The target is a bacterial DUF5655 domain-containing protein. Its binding site combines a helix bearing charged and nonpolar side chains with the neighboring loops and the N-terminus.

Target sequence: MPFDRQELIDKLKLEIEVIEKGGYYPSVRQPRQLPRIFRDSVSCLNVGLEVKREPCLHCFLMEFVPPEHRDKEEPCHYIPLNEQGDTVASLSAAGDRDRLQDAVLQWLKTTVARLEAEAAAGG

The starting design is an 80-residue minibinder that meets this site with two helices: GGEEEEEFSMDFFLEKFKKNLKIEKRYLRRKRGKGNREEIKEALRRIKDKFLRIFENYTDDEEEVERFREKMERIFERNV

This is the structural model for those sequences.
């Protein structure tokens, strides 16, 4: 078991801050390339690396990835973000960055709220 | 201003670095046990290396990067 509930809440809240505070800054070396959701966040184990050094299995987001997608190159991109089944992968392919970031942000907030409610109910 | 933007952005990354250290330290102590102090410390140094890489992609100002590194060292020493 990689993370307890409070650890997940803390990490999810950290990523909410990244999205809301503009922590997806363009690289000075490639200023026109949009940062990849999660992969280019401070929350990613492998941020700033071309080749991963840490298995994604150790990432807090893995618990939310459907089992059939856990061996993908970017497993966190296959988390179902909403009831429509949108994912970072599908929204990225559609090319609407604002819709992508909004869906991710709403998923993060909804997940934090659910975990906090479970903590209050189950102690 | 550039100085105010630099300080705001540096403070943002330092705050996230500190939060990451605290979360990961708690996780590692729970998972590996408190007696593995040097192994936990080494794992936490990797977070410092990660944030340095992030900041080096944020700015090409070497003096700013060195200031960030120094501030991270102080945070690391106080929290690890």
């Amino acid at each position: 078991m990689p993370f307890d509930r409070q650890e997940l809440i803390d990490k999810l809240k950290l990523e909410i801050e990244v999205i809301e505070k503009g922590g997806y800054y363009p690289s000075v070396r490639q200023p026109r390339q949009l940062p990849r959701i999660f992969r280019d966040s401070v929350s990613c184990l492998n941020v700033g690396l071309e080749v991963k050094r840490e298995p994604c299995l150790h990432c807090f987001l893995m618990e939310f990835v459907p089992p059939e997608h856990r061996d993908k190159e970017e497993p966190c991109h296959y988390i179902p973000l909403n009831e429509q089944g949108d994912t970072v992968a599908s929204l990225s392919a559609a090319g609407d960055r604002d819709r992508l970031q909004d869906a991710v942000l709403q998923w993060l907030k909804t997940t934090v709220a659910r975990l906090e409610a479970e903590a209050a109910a189950g102690g | 201003g550039g100085e105010e933007e630099e300080e705001f952005s540096m403070d943002f990354f330092l705050e996230k670095f500190k939060k990451n250290l605290k979360i990961e330290k708690r996780y590692l102590r729970r998972k590996r046990g408190k007696g593995n102090r040097e192994e936990i410390k080494e794992a936490l140094r990797r977070i410092k290396d990660k944030f340095l890489r992030i900041f080096e992609n944020y700015t090409d100002d070497e003096e700013e990067v060195e200031r960030f590194r120094e501030k991270m060292e102080r945070i690391f020493e106080r929290n690890v």

All structures here are computed, and every outcome reflects a model's judgment of the interface rather than a measurement. Each trial changes the parent, meaning the best design so far. Changed residues belong to the binder, and the residues they contact belong to the target.

## Trial 1

The changes are F12L, N20D, R30Q and N57Y. F12 rests on target V18, K21 and G23, N20 grazes L14, R30 pairs with D4 and E7, and N57 hydrogen-bonds to V28 and R29.

With these changes, the binder likely ranks far below the parent. D20 gains a salt bridge to target K11 and Y57 meets S27, but L12 reaches only G22 and Q30 hardly reaches D4. Lost packing and charge pairing may both contribute.

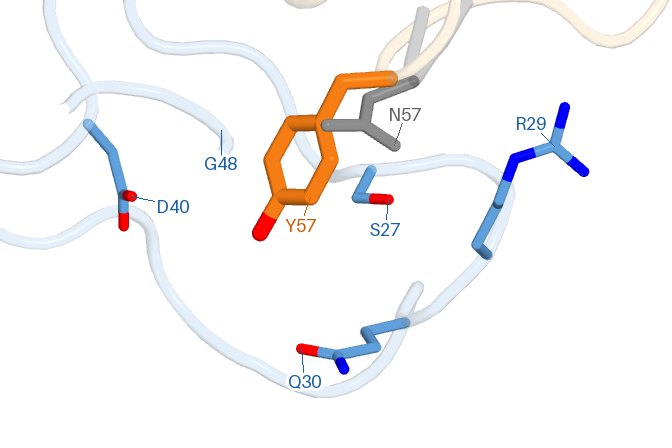
N57Y near target S27, R29 and D40, with the old side chain gray, the new one orange and target residues blue. Throughout, dashed lines are the polar contacts of just the one model drawn; a bond that most other predictions lack is treated as absent in the text.

## Trial 2

This trial combines F13M, E24K and N57D. F13 lies against target Y25 and V42, E24 pairs with K11, and N57 bonds to V28 and R29.

Compared with the parent, this binder shows a large loss of predicted affinity. The model cannot place it reliably, so new contacts are unknown. Repulsion between K24 and target K11 is one possible cause.

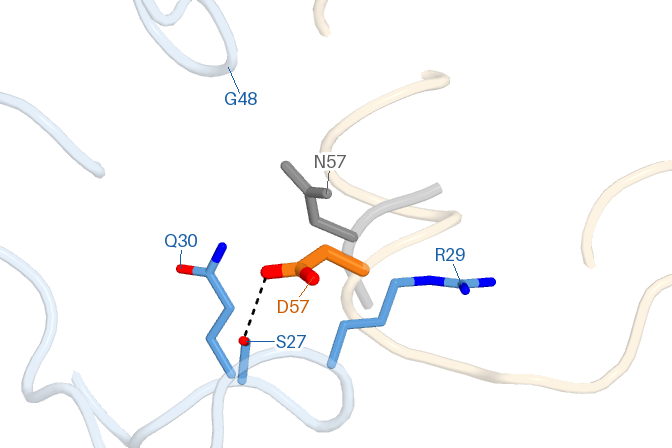
N57D with target S27, R29 and G48.

## Trial 3

The changes are K16T, R26K, R30N and F51V. K16 contacts target L14 and E17, both arginines pair with D4 and E7, and F51 touches V42.

As a result, much of the predicted affinity is lost. The binder shifts, T16 meets target V42, and the other new residues make no lasting contact. Even lysine at 26 misses the acids, suggesting that positive charge alone may be insufficient.

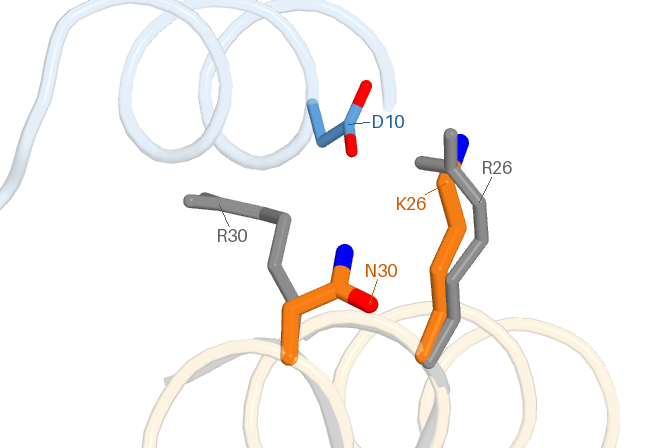
R30N and R26K near target D10, with the old binder laid onto the new pose.

## Trial 4

Here F13Y, F17Y, Y27R and K50R come together. F13 covers target Y25 and V42, F17 has no stable partner, Y27 lies on F3 and E7, and K50 bonds to the V42 and C44 backbone.

The modelled hold on the target is tighter, and this design becomes the parent. Y13 adds a hydrogen bond to the backbone of target G23, R27 extends to M1, and R50 lies along L45 and V47. The added hydroxyl and longer reach could each help, but no change is isolated.

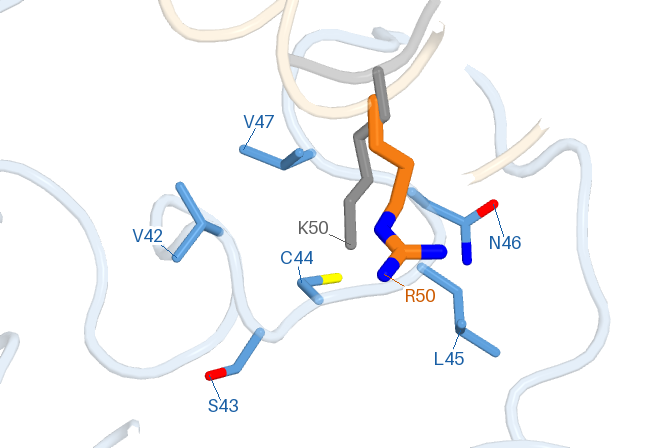
K50R beside target V42, L45 and V47.

## Trial 5

The changes are I23L, R50H, I54Q and Y58N. I23 sits on target D10 and K11, R50 on L45 and V47, I54 on V42 and V47, and Y58 on Y25 through S27.

This variant likely ranks well below the parent, and no dependable binding arrangement emerges. Altering so much of the second helix's packing at once may be responsible.

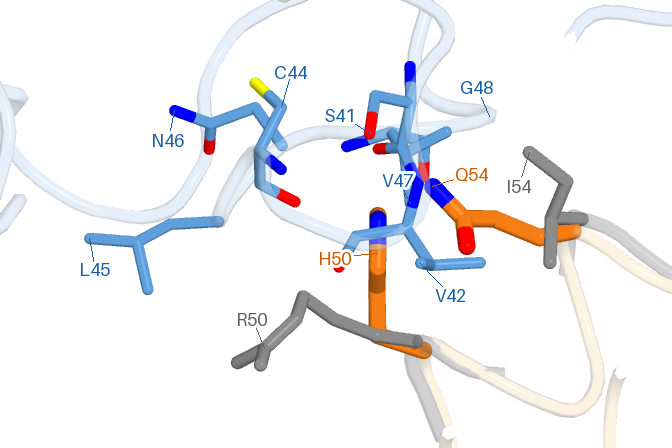
R50H and I54Q near target V42, L45 and V47, with the variant laid onto the earlier design's pose.

## Trial 6

N57R replaces a residue whose backbone bonds to that of target V28.

The binder shows essentially no change in predicted affinity, so the parent stays. R57 keeps the backbone bond, touches target S27 and pairs with D40. The cost of displacing water and ordering a flexible side chain may offset the salt bridge.

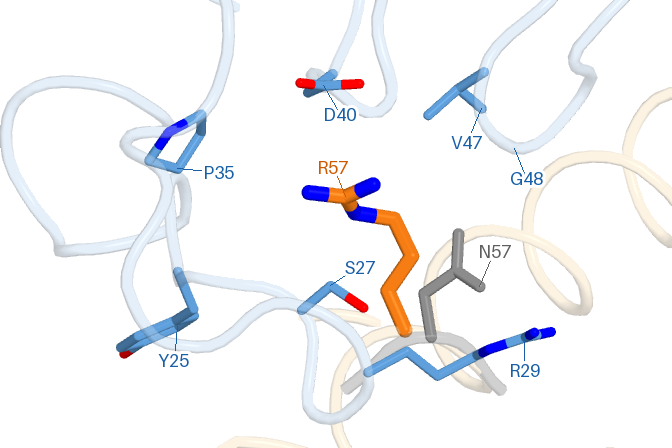
N57R among target S27, R29 and D40.

## Trial 7

K16M changes a lysine that lies across target L14 and forms a salt bridge with E17.

Predicted affinity is gained, and K16M is carried forward. M16 still packs against both residues, without the salt bridge. An uncharged, flexible chain probably suits the nonpolar surface of target L14 better.

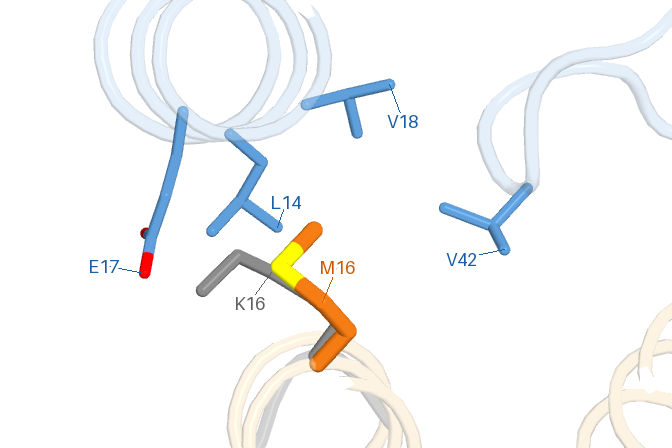
K16M beside target L14, E17, V18 and V42.

## Trial 8

The changes are I23V, R26W, F51P and N57D. I23 spans target D10, K11 and L14, R26 grazes E7, F51 touches V42, and N57 bonds to V28 and R29.

The modelled hold is much looser. V23 retains only target K11, W26 and P51 make marginal contact, and D57 loses the R29 bond. Proline may also distort the second helix.

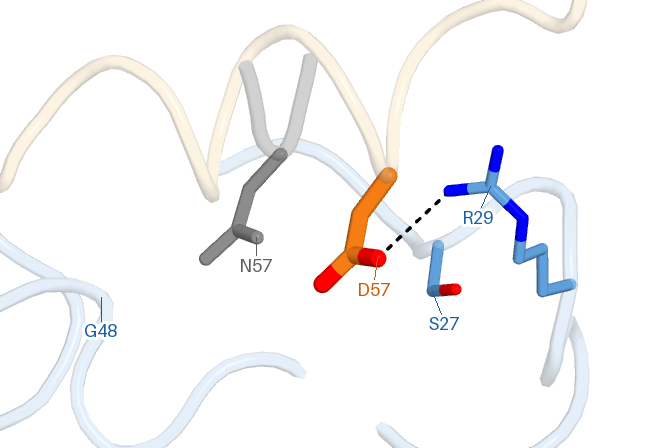
N57D near target S27, R29 and G48.

## Trial 9

This trial combines F12E, R27M and R50W. F12 covers target V18, K21 and G23, R27 contacts M1, F3 and E7, and R50 lies along L45 and V47.

The variant likely ranks alongside the parent, which is retained. The binder shifts: E12 nearly leaves the interface, M27 meets target F3 and K11, and W50 settles against V18, G23, S41 and V42. Tryptophan may make up for the surface F12 vacates.

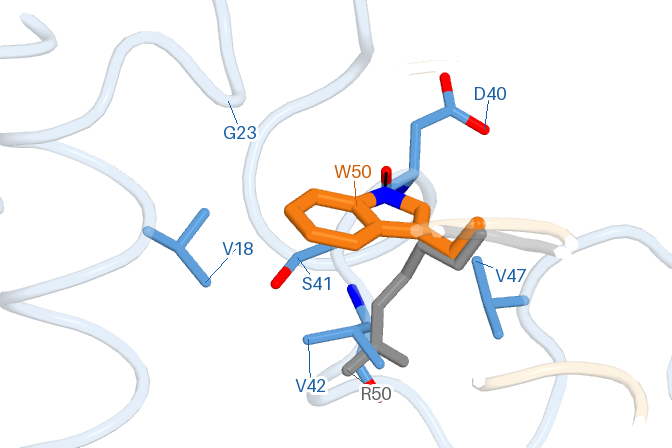
R50W near target V18, G23 and V42, with the old binder laid onto the new pose.

## Trial 10

The changes are E7Q, K19Y, R50Y and R53V. Binder E7 grazes target Y25, and K19 touches L14 and pairs with E17. Binder R50 and R53 hydrogen-bond to the target backbone at V42, L45 and V47.

Relative to the parent, predicted affinity falls sharply. The binder moves, Q7 makes no lasting contact, Y19 keeps only target L14, and Y50 and V53 merely brush the loop. Losing the arginines' backbone bonds plausibly contributes.

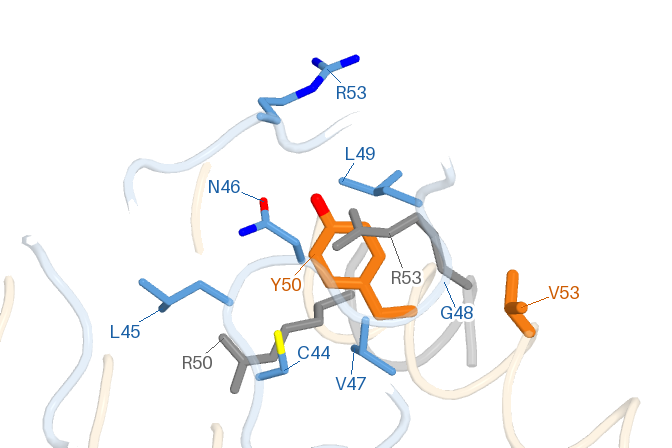
R50Y and R53V beside target L45, V47, G48 and L49.

## Trial 11

S9M replaces a serine with no stable target contact.

Predicted affinity rises, and this becomes the parent. M9 lightly touches target G22 and Y25. It may extend the nonpolar edge of the interface or favor the helix, since such faint contacts hardly explain the gain.

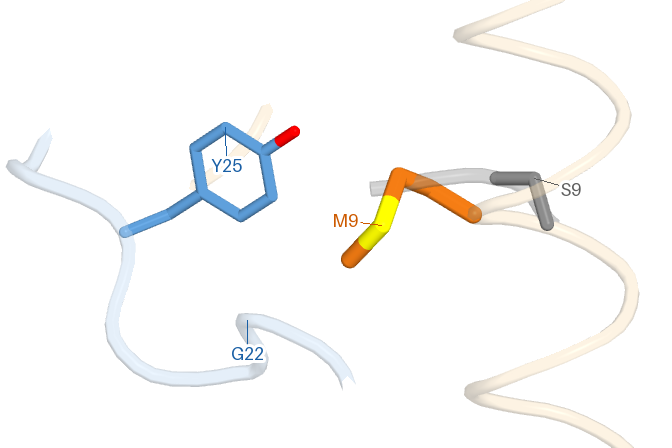
S9M near target G22 and Y25.

## Trial 12

The changes are K34G, I54L and N57L. K34 sits in a loop without a target partner, I54 rests on target V42 and V47, and N57 contacts S27 and V28.

The modelled hold is tighter, and all three are kept. G34 remains uninvolved, L54 covers the same valines, and L57 keeps the V28 backbone bond while reaching target G48. The leucines may fit these loops better, though the credit cannot be divided.

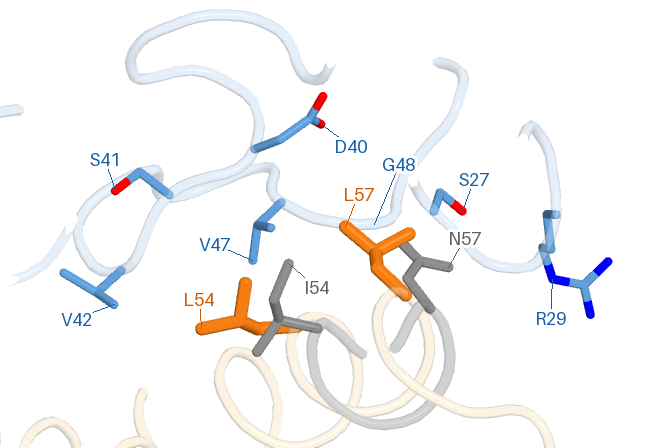
N57L and I54L near target S27, V42, V47 and G48.

## Trial 13

This trial combines K31V, K41R and L57R. K31 touches target M1, K41 has no stable partner, and L57 contacts V28 and G48.

The variant likely ranks level with the parent, which stays. V31 still touches target M1, R41 makes no lasting contact, and R57 bonds to the Y25 backbone and pairs with D40. As in trial 6, that salt bridge brings no evident benefit.

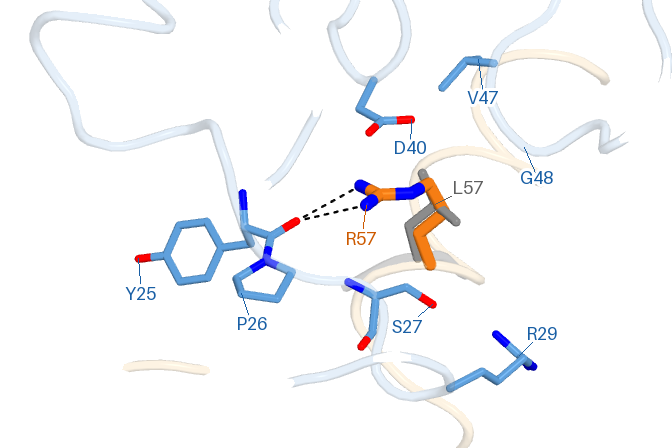
L57R among target Y25, S27 and D40.

## Trial 14

The changes are M16Y, R26S and R53M. M16 lies on target L14, E17 and V42, R26 pairs with D4 and E7, and binder R53 bonds to the L45 and V47 backbone.

This binder shows a steep loss of predicted affinity. Y16 hydrogen-bonds to target E17 but leaves V42, S26 loses contact, and M53 retains only packing on G48 and L49. The arginines' polar bonds seem to outweigh any relief from removing a positive charge near target R53.

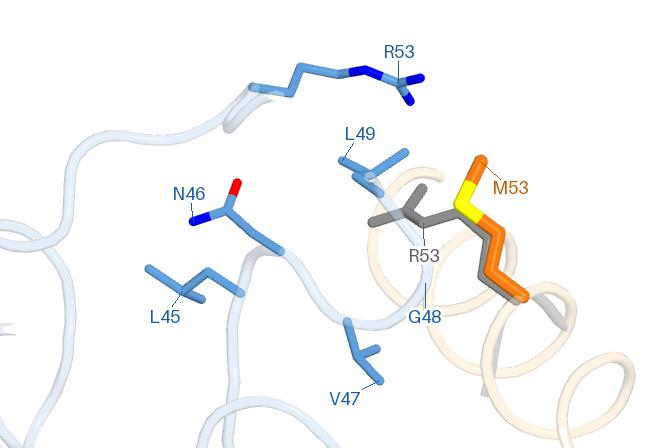
R53M beside target L45, V47, L49 and R53.

## Trial 15

The changes are F8W, I23V and R50M. F8 grazes target K21, I23 spans E7, D10, K11 and L14, and R50 touches L45.

As a result, predicted affinity is lost. W8 finds no stable partner, while M50 spreads over target V42, C44 and L45. V23 misses L14, as in trial 8, suggesting valine is too short here.

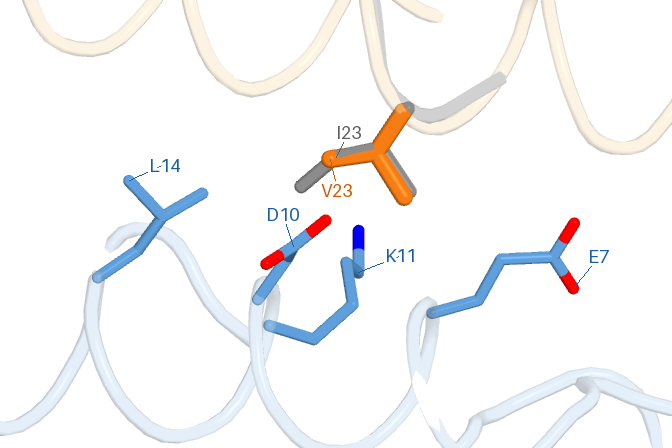
I23V against target E7, D10, K11 and L14.

## Trial 16

L54Q changes the leucine resting on target V42 and V47.

The modelled hold is neither tighter nor looser, and leucine stays. Q54 covers the same valines, probably through its methylene groups. This tolerance hints that glutamine at 54 was not the main problem in trial 5, although that parent differed.

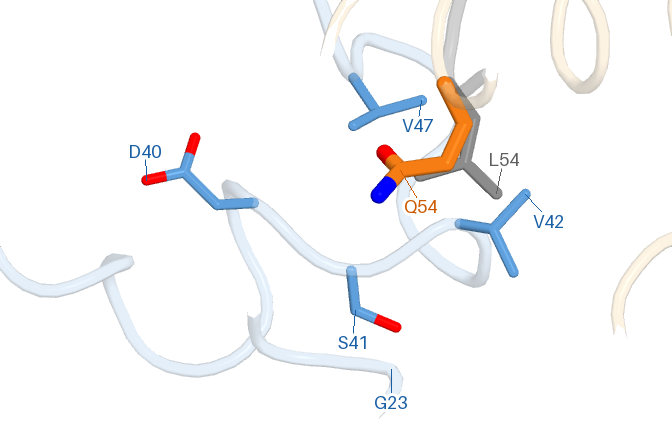
L54Q next to target V42 and V47.

## Trial 17

The changes are K19M, R30Y and F51Y. K19 touches target L14 and pairs with E17, R30 engages M1, P2, D4 and E7, and F51 rests on V42.

With them, the binder likely ranks far beneath the parent. M19 and Y51 preserve their packing, but the E17 salt bridge disappears and Y30 only brushes target D4. The missing charge pairs are a likely cause.

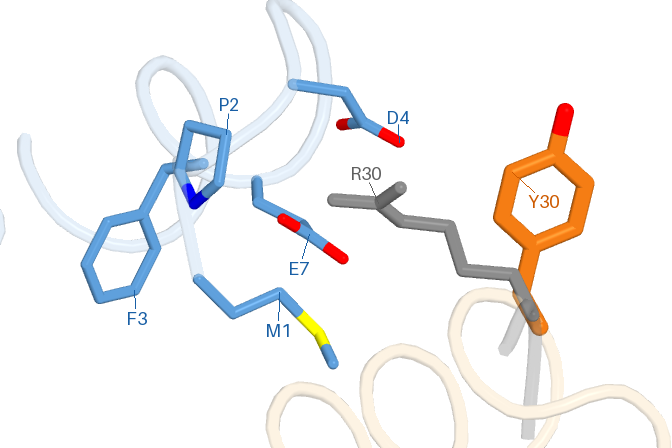
R30Y near target M1, P2, D4 and E7.

## Trial 18

This trial combines M9Y, F12V and R27M. M9 lies on target Y25, F12 covers E17, V18, K21 and G22, and R27 touches F3 and E7 and bonds to the M1 backbone.

Compared with the parent, predicted affinity drops. Y9 loses contact, V12 keeps only target K21, and M27 packs without the backbone bond. Unlike in trial 9, no tryptophan at 50 is available to compensate.

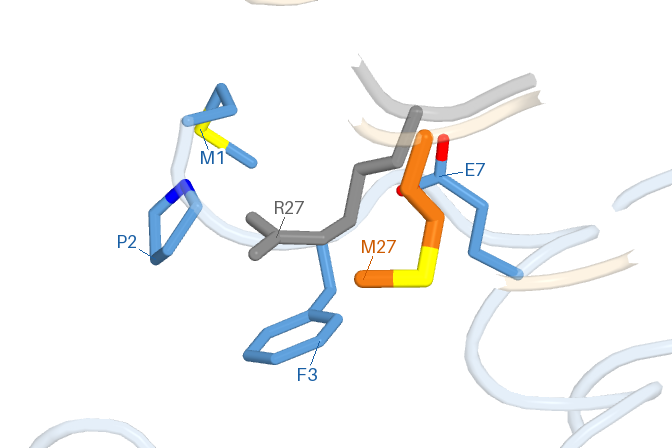
R27M beside target M1, F3 and E7.

## The resulting design

The best design comes from trial 12: GGEEEEEFMMDFYLEMYKKNLKIEKRRLRRKRGGGNREEIKEALRRIKDRFLRLFELYTDDEEEVERFREKMERIFERNV

It carries S9M, F13Y, K16M, F17Y, Y27R, K34G, K50R, I54L and N57L. It is predicted to bind far better than the starting design, with a confidently modelled interface.

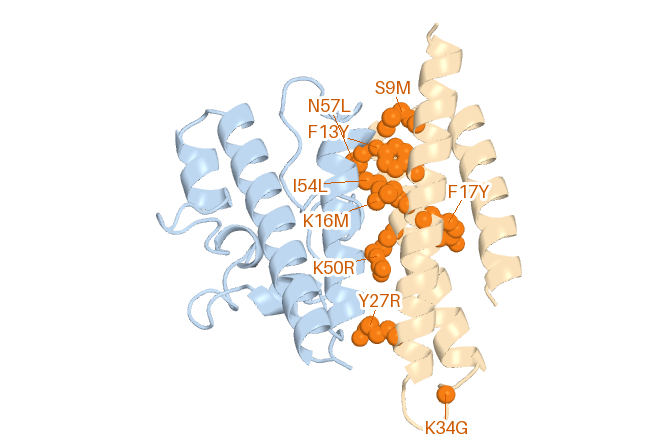
The final complex, with the target pale blue, the binder pale orange and side chains that differ from the start as orange spheres.

## What this target wants

The predictions favor a first helix that is nonpolar toward its start and positively charged toward its end. Methionines at binder positions 9 and 16, facing target Y25 and L14, have the clearest support, since each improves the prediction alone. F12 supplies a broad ring over target V18 and K21, and I23 reaches L14 where valine does not. Binder K19 pairs with target E17, R26 and R30 with D4 and E7, and R27 bonds to the M1 backbone.

On the second helix, the predictions favor F51 against target V42 and arginine at 53 to bond with the L45 and V47 backbone. R50 accompanies a gain, though tryptophan is tolerated in a shifted arrangement. Position 54 accepts leucine or glutamine, and 57 accepts leucine or arginine, with no apparent reward for pairing with target D40.

The predictions argue against shrinking I23 or replacing binder K19, R26, R30, F51 or R53. Every trial doing so fares worse, but each includes other changes, so the individual costs remain inferences.